Biochemist: A phenylalanine on a helix of our target, a YlbF family regulator from Clostridia, meets both the framework and CDR1 of a nanobody in the starting model.

The target sequence is: MDILKMAKQLGEAIADSTEMQELKKAEAMLMLDREAKELYQKYMKAKFKKQKAELLNKNVTSDFREIENRALKNPLLKRLISCQESFNRLIKNVNAVMAFAIEETPLDGGCFKKCHGNCGKCTEGVVNSCDGYTDDKTI

The starting nanobody is: QVQLQESGGGLVQPGGSLRLSCAASGSTFLINMMGWYRQAPGKQRELVAAIDLFSFTFYADSVKGRFTISRDNAKNTVYLQMNSLKPEDTAVYYCTAELFGVDGPYWGQGTQVTVSS

A model of the two together, with the target as the first chain:
Amino acid sequence: MDILKMAKQLGEAIADSTEMQELKKAEAMLMLDREAKELYQKYMKAKFKKQKAELLNKNVTSDFREIENRALKNPLLKRLISCQESFNRLIKNVNAVMAFAIEETPLDGGCFKKCHGNCGKCTEGVVNSCDGYTDDKTI
Amino acid sequence: QVQLQESGGGLVQPGGSLRLSCAASGSTFLINMMGWYRQAPGKQRELVAAIDLFSFTFYADSVKGRFTISRDNAKNTVYLQMNSLKPEDTAVYYCTAELFGVDGPYWGQGTQVTVSS
């Protein structure tokens, strides 16, 4: 199994996704509109300022809320923000699937070390059981 | 997890140039935004420049036309070319990265830039 080949295939699928294509379109349209680009720069500057304030004391909200409201009224920027959120969700889901698959992958063949029915997966605390009870796991 | 390592800071005369680099390592799948902030003594950390996945760039007004941000996606590295440096550019420069699908942002430890006559 070639992990790097599979990683390339995943990257190609993400690049072909509806979420990526719509994100590309939204950015391309924004680049053609001077007002939308300027508003996007203000929006991003305010977003970074808010993130910093939340790390320090969480008391800066009014400037960001006003800029956010203006951004959501601009059709190009509203579309871009929505596309960014959709693509972000896709990537979050991909990460979760990979993390789950890594955790679920059994350790080597030791799952059949004990006959008590908890064999089958060699993840912590999961083995097939003949039942009841003898757990054969060393932590 | 993402680790950011800055380099390229130092002491330079007014009018001089420096090039900062920031390499991202670790779990760097699809970095949305990379950028630079700076913090001068007694001042708040401010955005200097940022660049997104599609090479759209953002600059603070105070550096526009003098600084150029670029990125090399194959190396997960962002660069800040700083020309025509002024004493007011003196600060600690911090690299930042925001990844898709991960709460962020991530920050580097900073590199000192000093512009002194």

How should I read the comparisons?

Structural biologist: The structures and the effects on binding all come from computation, and none is measured. Residues are numbered sequentially along each chain, without an antibody scheme. Each mutation is made in, and compared with, the best design so far, the parent sequence.

Biochemist: The first round is Phe58Asn, in CDR2. What does that ring touch, and what happens without it?

Structural biologist: It rests on the target's Tyr40, Gln41 and Met44. The mutant is predicted to bind about as well, and the parent sequence stays. Asn58 only grazes Tyr40, but the binder's Met33 picks up target Met44, which may compensate.

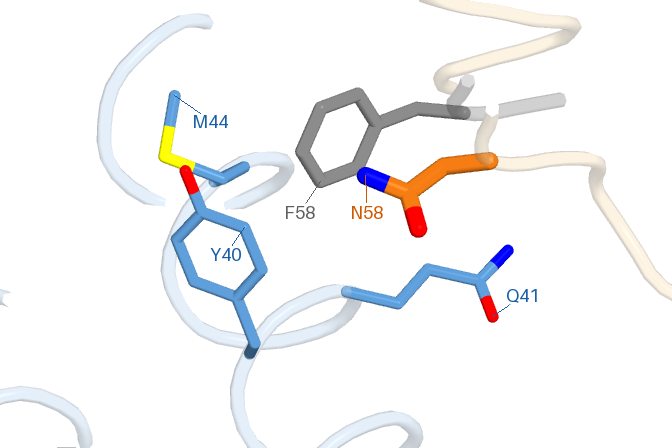
Phe58Asn beside target Tyr40, Gln41 and Met44, with the old side chain gray, the new one orange and target residues blue. These views use one predicted model apiece and draw its polar contacts as dashes; the text goes by what most predictions agree on, which may be fewer bonds.

Biochemist: What about Phe54Asn, in the same loop?

Structural biologist: Phe54 lies against target Met20, Leu23, Lys24 and Glu27. The modelled interaction is essentially unchanged, so the mutation is not kept. Asn54 hydrogen-bonds to Glu27, and the binder's Tyr37 to the backbone of target Phe48. These bonds may offset packing lost here and at binder Phe58.

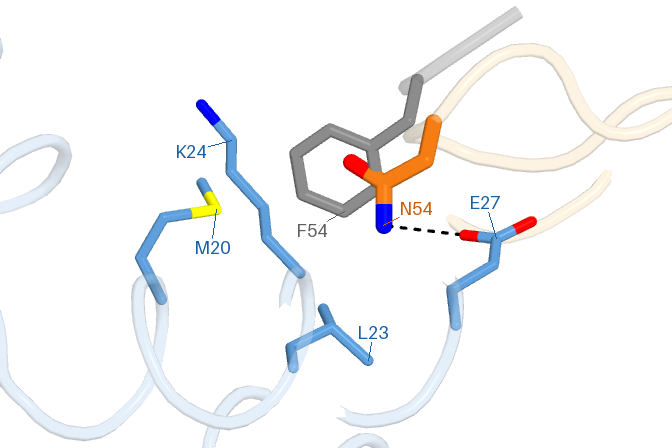
Phe54Asn with target Met20, Leu23, Lys24 and Glu27.

Biochemist: And Leu53Asn, next door?

Structural biologist: Leu53 has no consistent contact with the target. This variant is predicted to bind more tightly and becomes the parent sequence. Asn53 hydrogen-bonds to target Glu27, while binder Phe54 trades the target's Leu23 and Lys24 for its Leu30 and Met31. An amide that can donate a hydrogen bond probably suits the nearby carboxylate better than a hydrocarbon does.

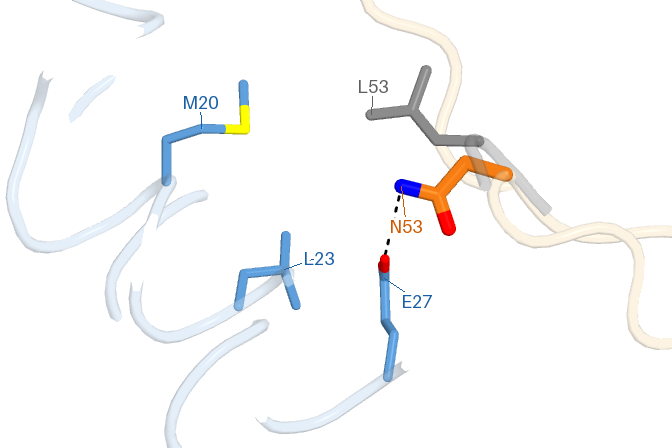
Leu53Asn with target Met20, Leu23 and Glu27.

Biochemist: Staying in CDR2, what does Asp52Gly do?

Structural biologist: Asp52 just brushes target Tyr40. With glycine, the modelled interface deteriorates. Gly52 has no stable partner and the binder shifts its position, gaining a salt bridge from its Glu98 to target Lys47. The aspartate may help hold the loop in shape, whereas glycine allows more motion.

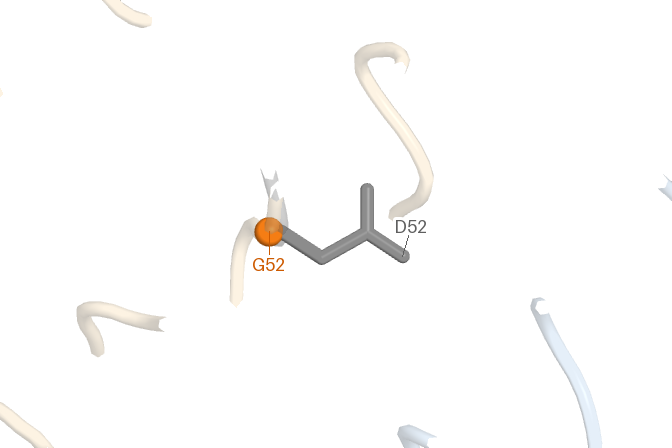
Asp52Gly, with the old binder laid onto the new pose and no target residue near enough to draw.

Biochemist: How does Phe100Gln fare, over in CDR3?

Structural biologist: Phe100 sits against target Leu23, Phe87 and Asn88. The modelled interaction gets much weaker. Gln100 touches Phe87 and Ile91 but leaves Leu23 and Asn88, and binder Phe54 loses target Leu30 and Met31. A polar amide is probably a poor substitute for a ring on this largely hydrophobic patch.

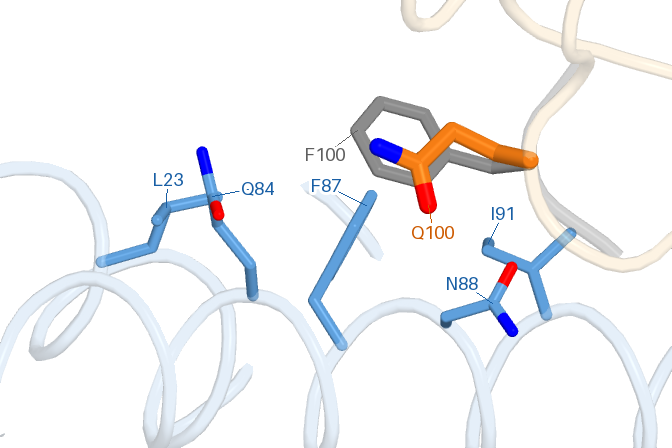
Phe100Gln with target Leu23, Phe87, Asn88 and Ile91.

Biochemist: What happens with Thr57Val in CDR2?

Structural biologist: Thr57 hydrogen-bonds through its backbone to target Gln41. Valine is disfavored by the calculation. The backbone bond survives, and although binder Phe58 leaves target Phe48, other contacts form, including a salt bridge from binder Glu98 to target Lys47. The contacts offer no clear explanation.

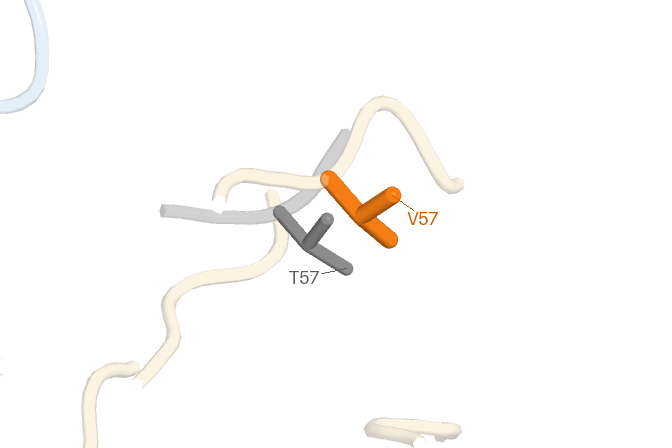
Thr57Val, with no target residue close enough to be drawn.

Biochemist: And Gly101Trp in CDR3?

Structural biologist: The backbone of Gly101 hydrogen-bonds to target Asn88. The mutant is predicted to bind far more weakly. It cannot be placed on the target reliably, so its contacts are unknown. The loop may need glycine's small size or its unusual backbone freedom.

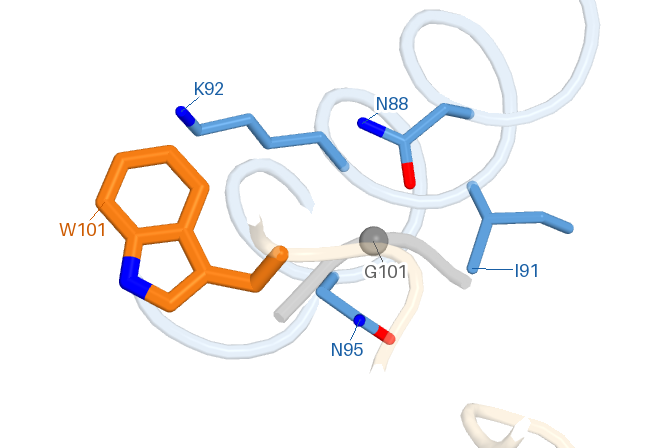
Gly101Trp laid onto the earlier design's pose, near target Asn88, Ile91, Lys92 and Asn95.

Biochemist: What does Phe54Tyr give in CDR2?

Structural biologist: In the parent sequence, Phe54 contacts target Glu27, Leu30 and Met31. Adding the hydroxyl makes the modelled interaction weaker. Tyr54 hydrogen-bonds to Glu27 and keeps Met31 but loses Leu30, and binder Phe58 comes off target Phe48. The new bond apparently does not repay the lost packing.

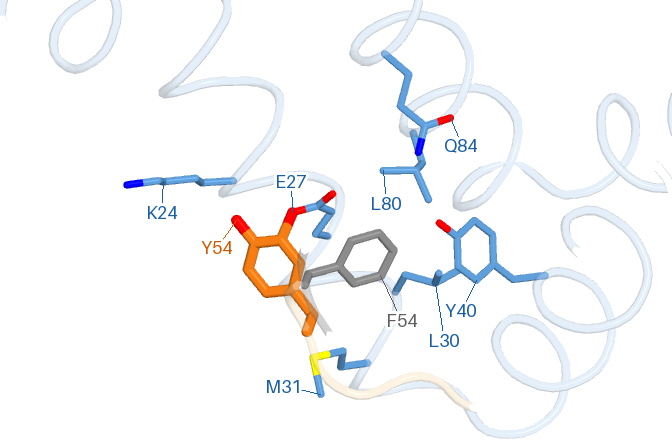
Phe54Tyr with target Glu27, Leu30, Met31 and their neighbors.

Biochemist: How about Phe100Met in CDR3?

Structural biologist: The ring's partners are again target Leu23, Phe87 and Asn88. The calculation strongly disfavors methionine. Met100 still reaches Leu23 and Phe87, but not Asn88. Taken with the glutamine result, this suggests that hydrophobicity alone is not enough, and that the broad, rigid ring matters.

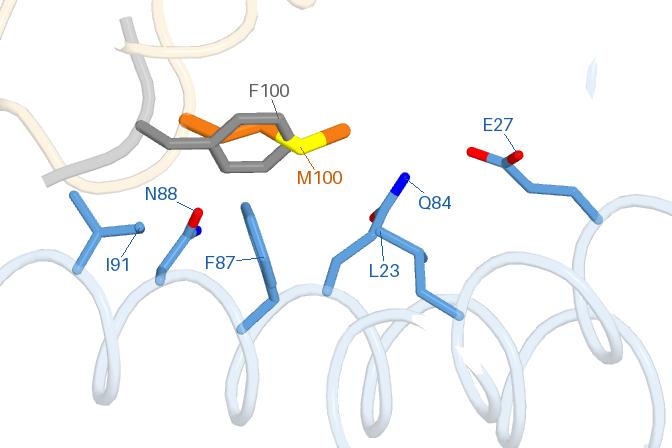
Phe100Met with target Leu23, Gln84, Phe87 and Asn88.

Biochemist: And Gly101Gln, beside it?

Structural biologist: This replaces the glycine whose backbone bonds to target Asn88. Predicted binding is much weaker, and no trustworthy arrangement of the complex emerges. Glutamine is smaller and more polar than tryptophan, so the difficulty may extend well beyond bulky rings.

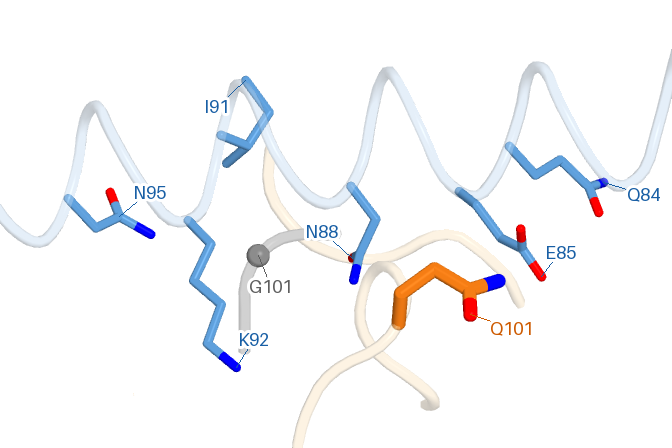
Gly101Gln laid onto the earlier design's pose, near target Gln84, Asn88, Ile91 and Lys92.

Biochemist: What comes of Phe54Lys in CDR2?

Structural biologist: Phe54 starts out against target Glu27, Leu30 and Met31. The lysine variant is predicted to bind more weakly. Lys54 forms a salt bridge with Glu27 and touches target Tyr40, but gives up Leu30 and Met31, while binder Phe58 loses target Phe48. Pairing charges seems to be worth less here than covering the nonpolar surface.

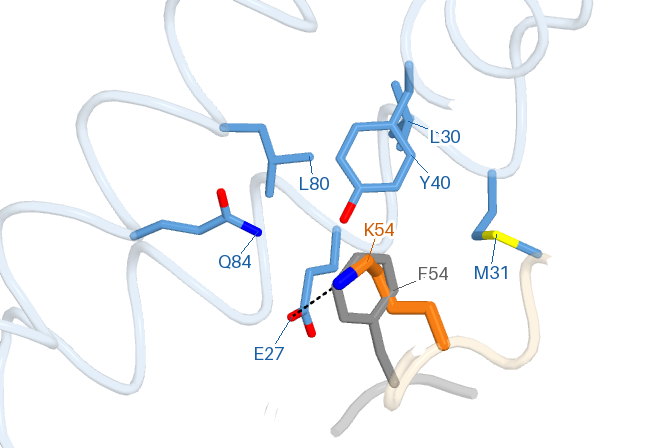
Phe54Lys with target Glu27, Leu30, Met31 and Tyr40.

Biochemist: What about Gly101Tyr in CDR3?

Structural biologist: Glycine's contact is still that backbone bond to target Asn88. The modelled interface deteriorates sharply. Tyr101 keeps the bond and adds packing against target Ile91, Lys92 and Asn95, so the contacts do not account for the drop. A need for glycine in the loop's conformation would fit this result along with those for tryptophan and glutamine.

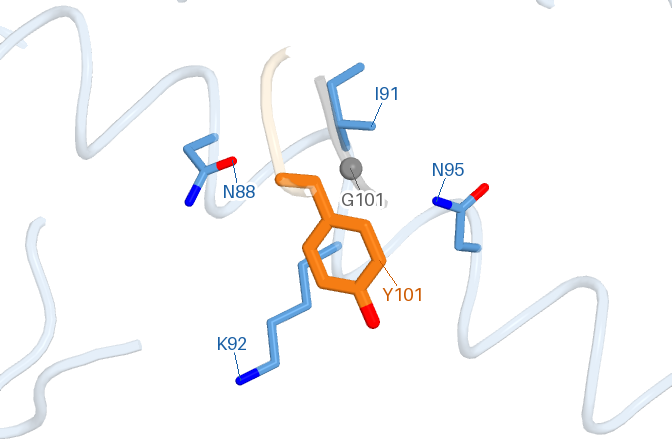
Gly101Tyr with target Asn88, Ile91, Lys92 and Asn95.

Biochemist: The binder has its own Leu30, in CDR1. What does Leu30Gly do?

Structural biologist: That leucine leans on target Ile91. Predicted binding stays about level, and the parent sequence keeps leucine. Gly30 makes no lasting contact, which suggests that this bit of packing contributes little.

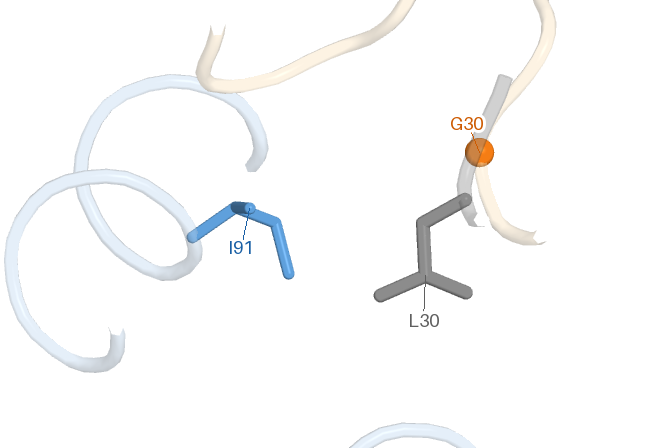
The binder's Leu30Gly with target Ile91.

Biochemist: And Asn32Lys, also in CDR1?

Structural biologist: Asn32 makes only glancing contact with target Gln84. Lysine is favored by the calculation and joins Asn53 in the parent sequence. Lys32 likewise only skims Gln84, and no new salt bridge appears, so the contacts leave the gain unexplained.

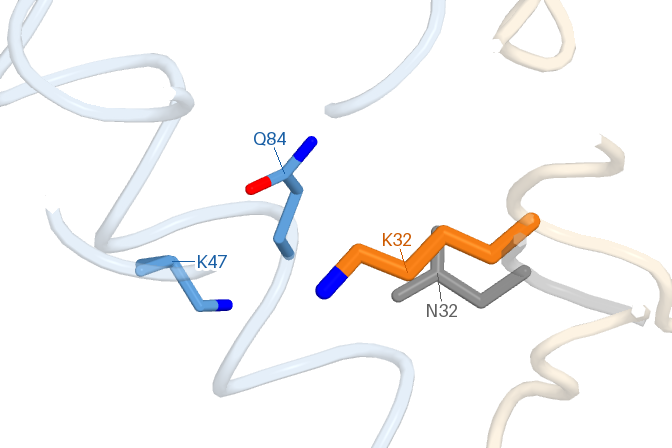
Asn32Lys with target Lys47 and Gln84.

Biochemist: How does the round with Phe58Ser in CDR2 go?

Structural biologist: Phe58 now lies across target Tyr40, Gln41, Met44 and Phe48. With serine, the modelled interaction gets weaker. Ser58 retains only Phe48. Binder Phe56 also loses target Met31, and binder Asp61 loses its salt bridge to target Lys45. Lost packing may contribute, but asparagine is tolerated here in the starting design, so the cost probably depends on the replacement or on the surrounding sequence.

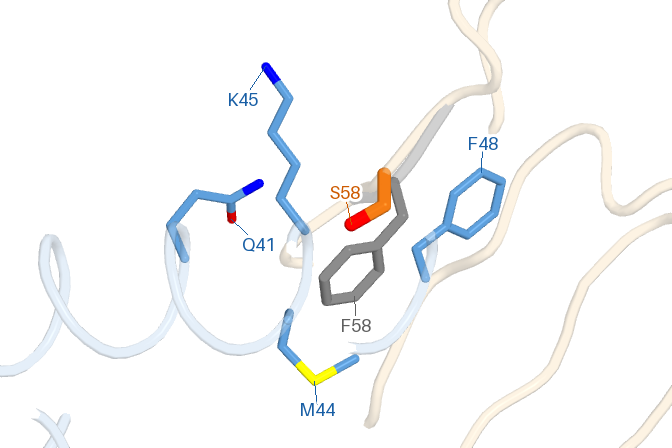
Phe58Ser, with the old binder laid onto the new pose, beside target Gln41, Met44, Lys45 and Phe48.

Biochemist: What does Phe54Met do in that loop?

Structural biologist: At this stage Phe54 touches target Glu27, Leu30, Met31 and Tyr40. The modelled interface improves, and methionine enters the parent sequence. Met54 keeps Glu27, Leu30 and Tyr40 and exchanges Met31 for target Leu80. Binder Phe56 gains target Leu30 but loses Gln41, and binder Phe58 leaves Tyr40. A flexible, nonpolar chain may fit among these helical residues better than a rigid ring.

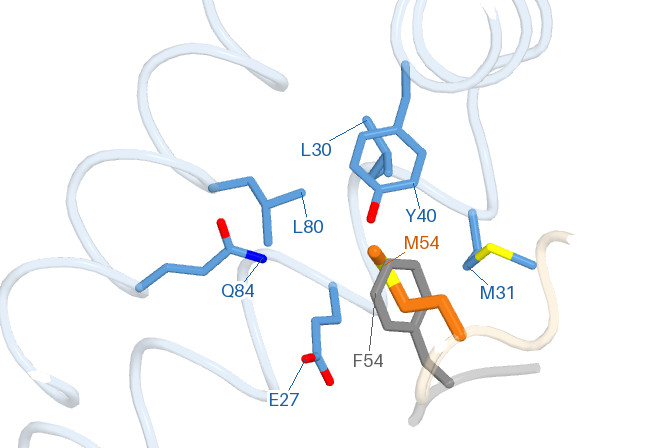
Phe54Met with target Glu27, Leu30, Met31, Tyr40 and Leu80.

Biochemist: And Met54Lys at the same position?

Structural biologist: Met54 nestles among target Glu27, Leu30, Tyr40 and Leu80. The mutant is predicted to bind much more weakly, so methionine stays. Lys54 contacts Glu27, Leu30 and Met31 and hydrogen-bonds to Tyr40, but no longer reaches Leu80. Both side chains are long and flexible, so the likely cost is placing a charge in partly hydrophobic surroundings.

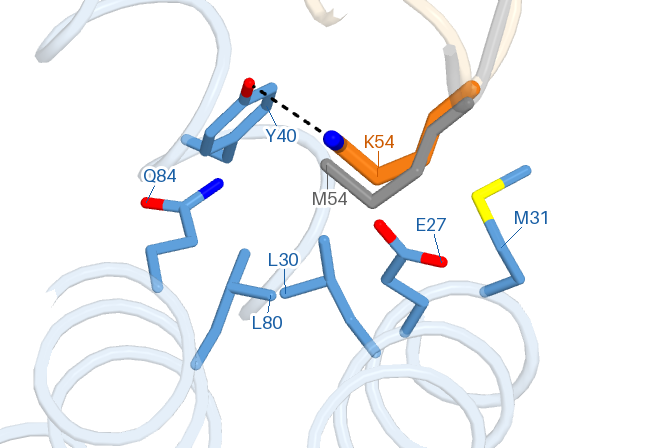
Met54Lys with target Glu27, Leu30, Met31, Tyr40 and Leu80.

Biochemist: Which design comes out best overall?

Structural biologist: The one carrying Asn32Lys + Leu53Asn + Phe54Met. It is predicted to bind far more tightly than the starting nanobody, and its interface is modelled with confidence.

Its sequence is: QVQLQESGGGLVQPGGSLRLSCAASGSTFLIKMMGWYRQAPGKQRELVAAIDNMSFTFYADSVKGRFTISRDNAKNTVYLQMNSLKPEDTAVYYCTAELFGVDGPYWGQGTQVTVSS

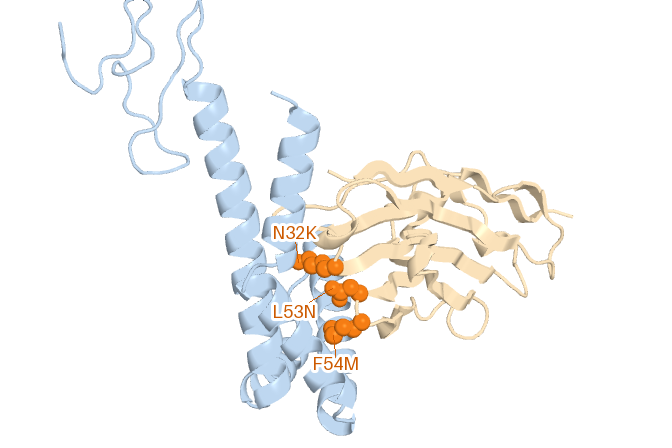
The whole final complex, with the target pale blue, the binder pale orange and the side chains that differ from the start as orange spheres.

Biochemist: So what does this target want from a binder?

Structural biologist: The predictions favor nonpolar packing on its helices, supported by well-placed polar contacts. In CDR3, they favor the ring of Phe100 against target Leu23, Gln84, Phe87 and Asn88, followed by Gly101 with its backbone bond to Asn88. In CDR2, they favor Asn53 as a hydrogen-bond partner for target Glu27, and a flexible, uncharged Met54 against target Leu30, Tyr40 and Leu80. They also support keeping Asp52, which ends up hydrogen-bonded to target Tyr40, along with Thr57 and, less decisively, Phe58. In CDR1, lysine is preferred to asparagine at position 32 for no evident reason, while the side chain at position 30 seems to matter little.

The final model also has binder Met33 and Leu47 on target Phe48, binder Phe56 on the patch from target Leu30 to Tyr40, and binder Asp103 paired with target Lys92, though no mutation tests these.

The calculation argues most strongly against replacing the binder's Phe100 or Gly101, or putting lysine in place of Met54. It also disfavors glycine at binder position 52, tyrosine at 54, valine at 57 and serine at 58. An added hydrogen bond or salt bridge is not enough by itself: at position 54, none that comes at the expense of nonpolar packing improves predicted binding.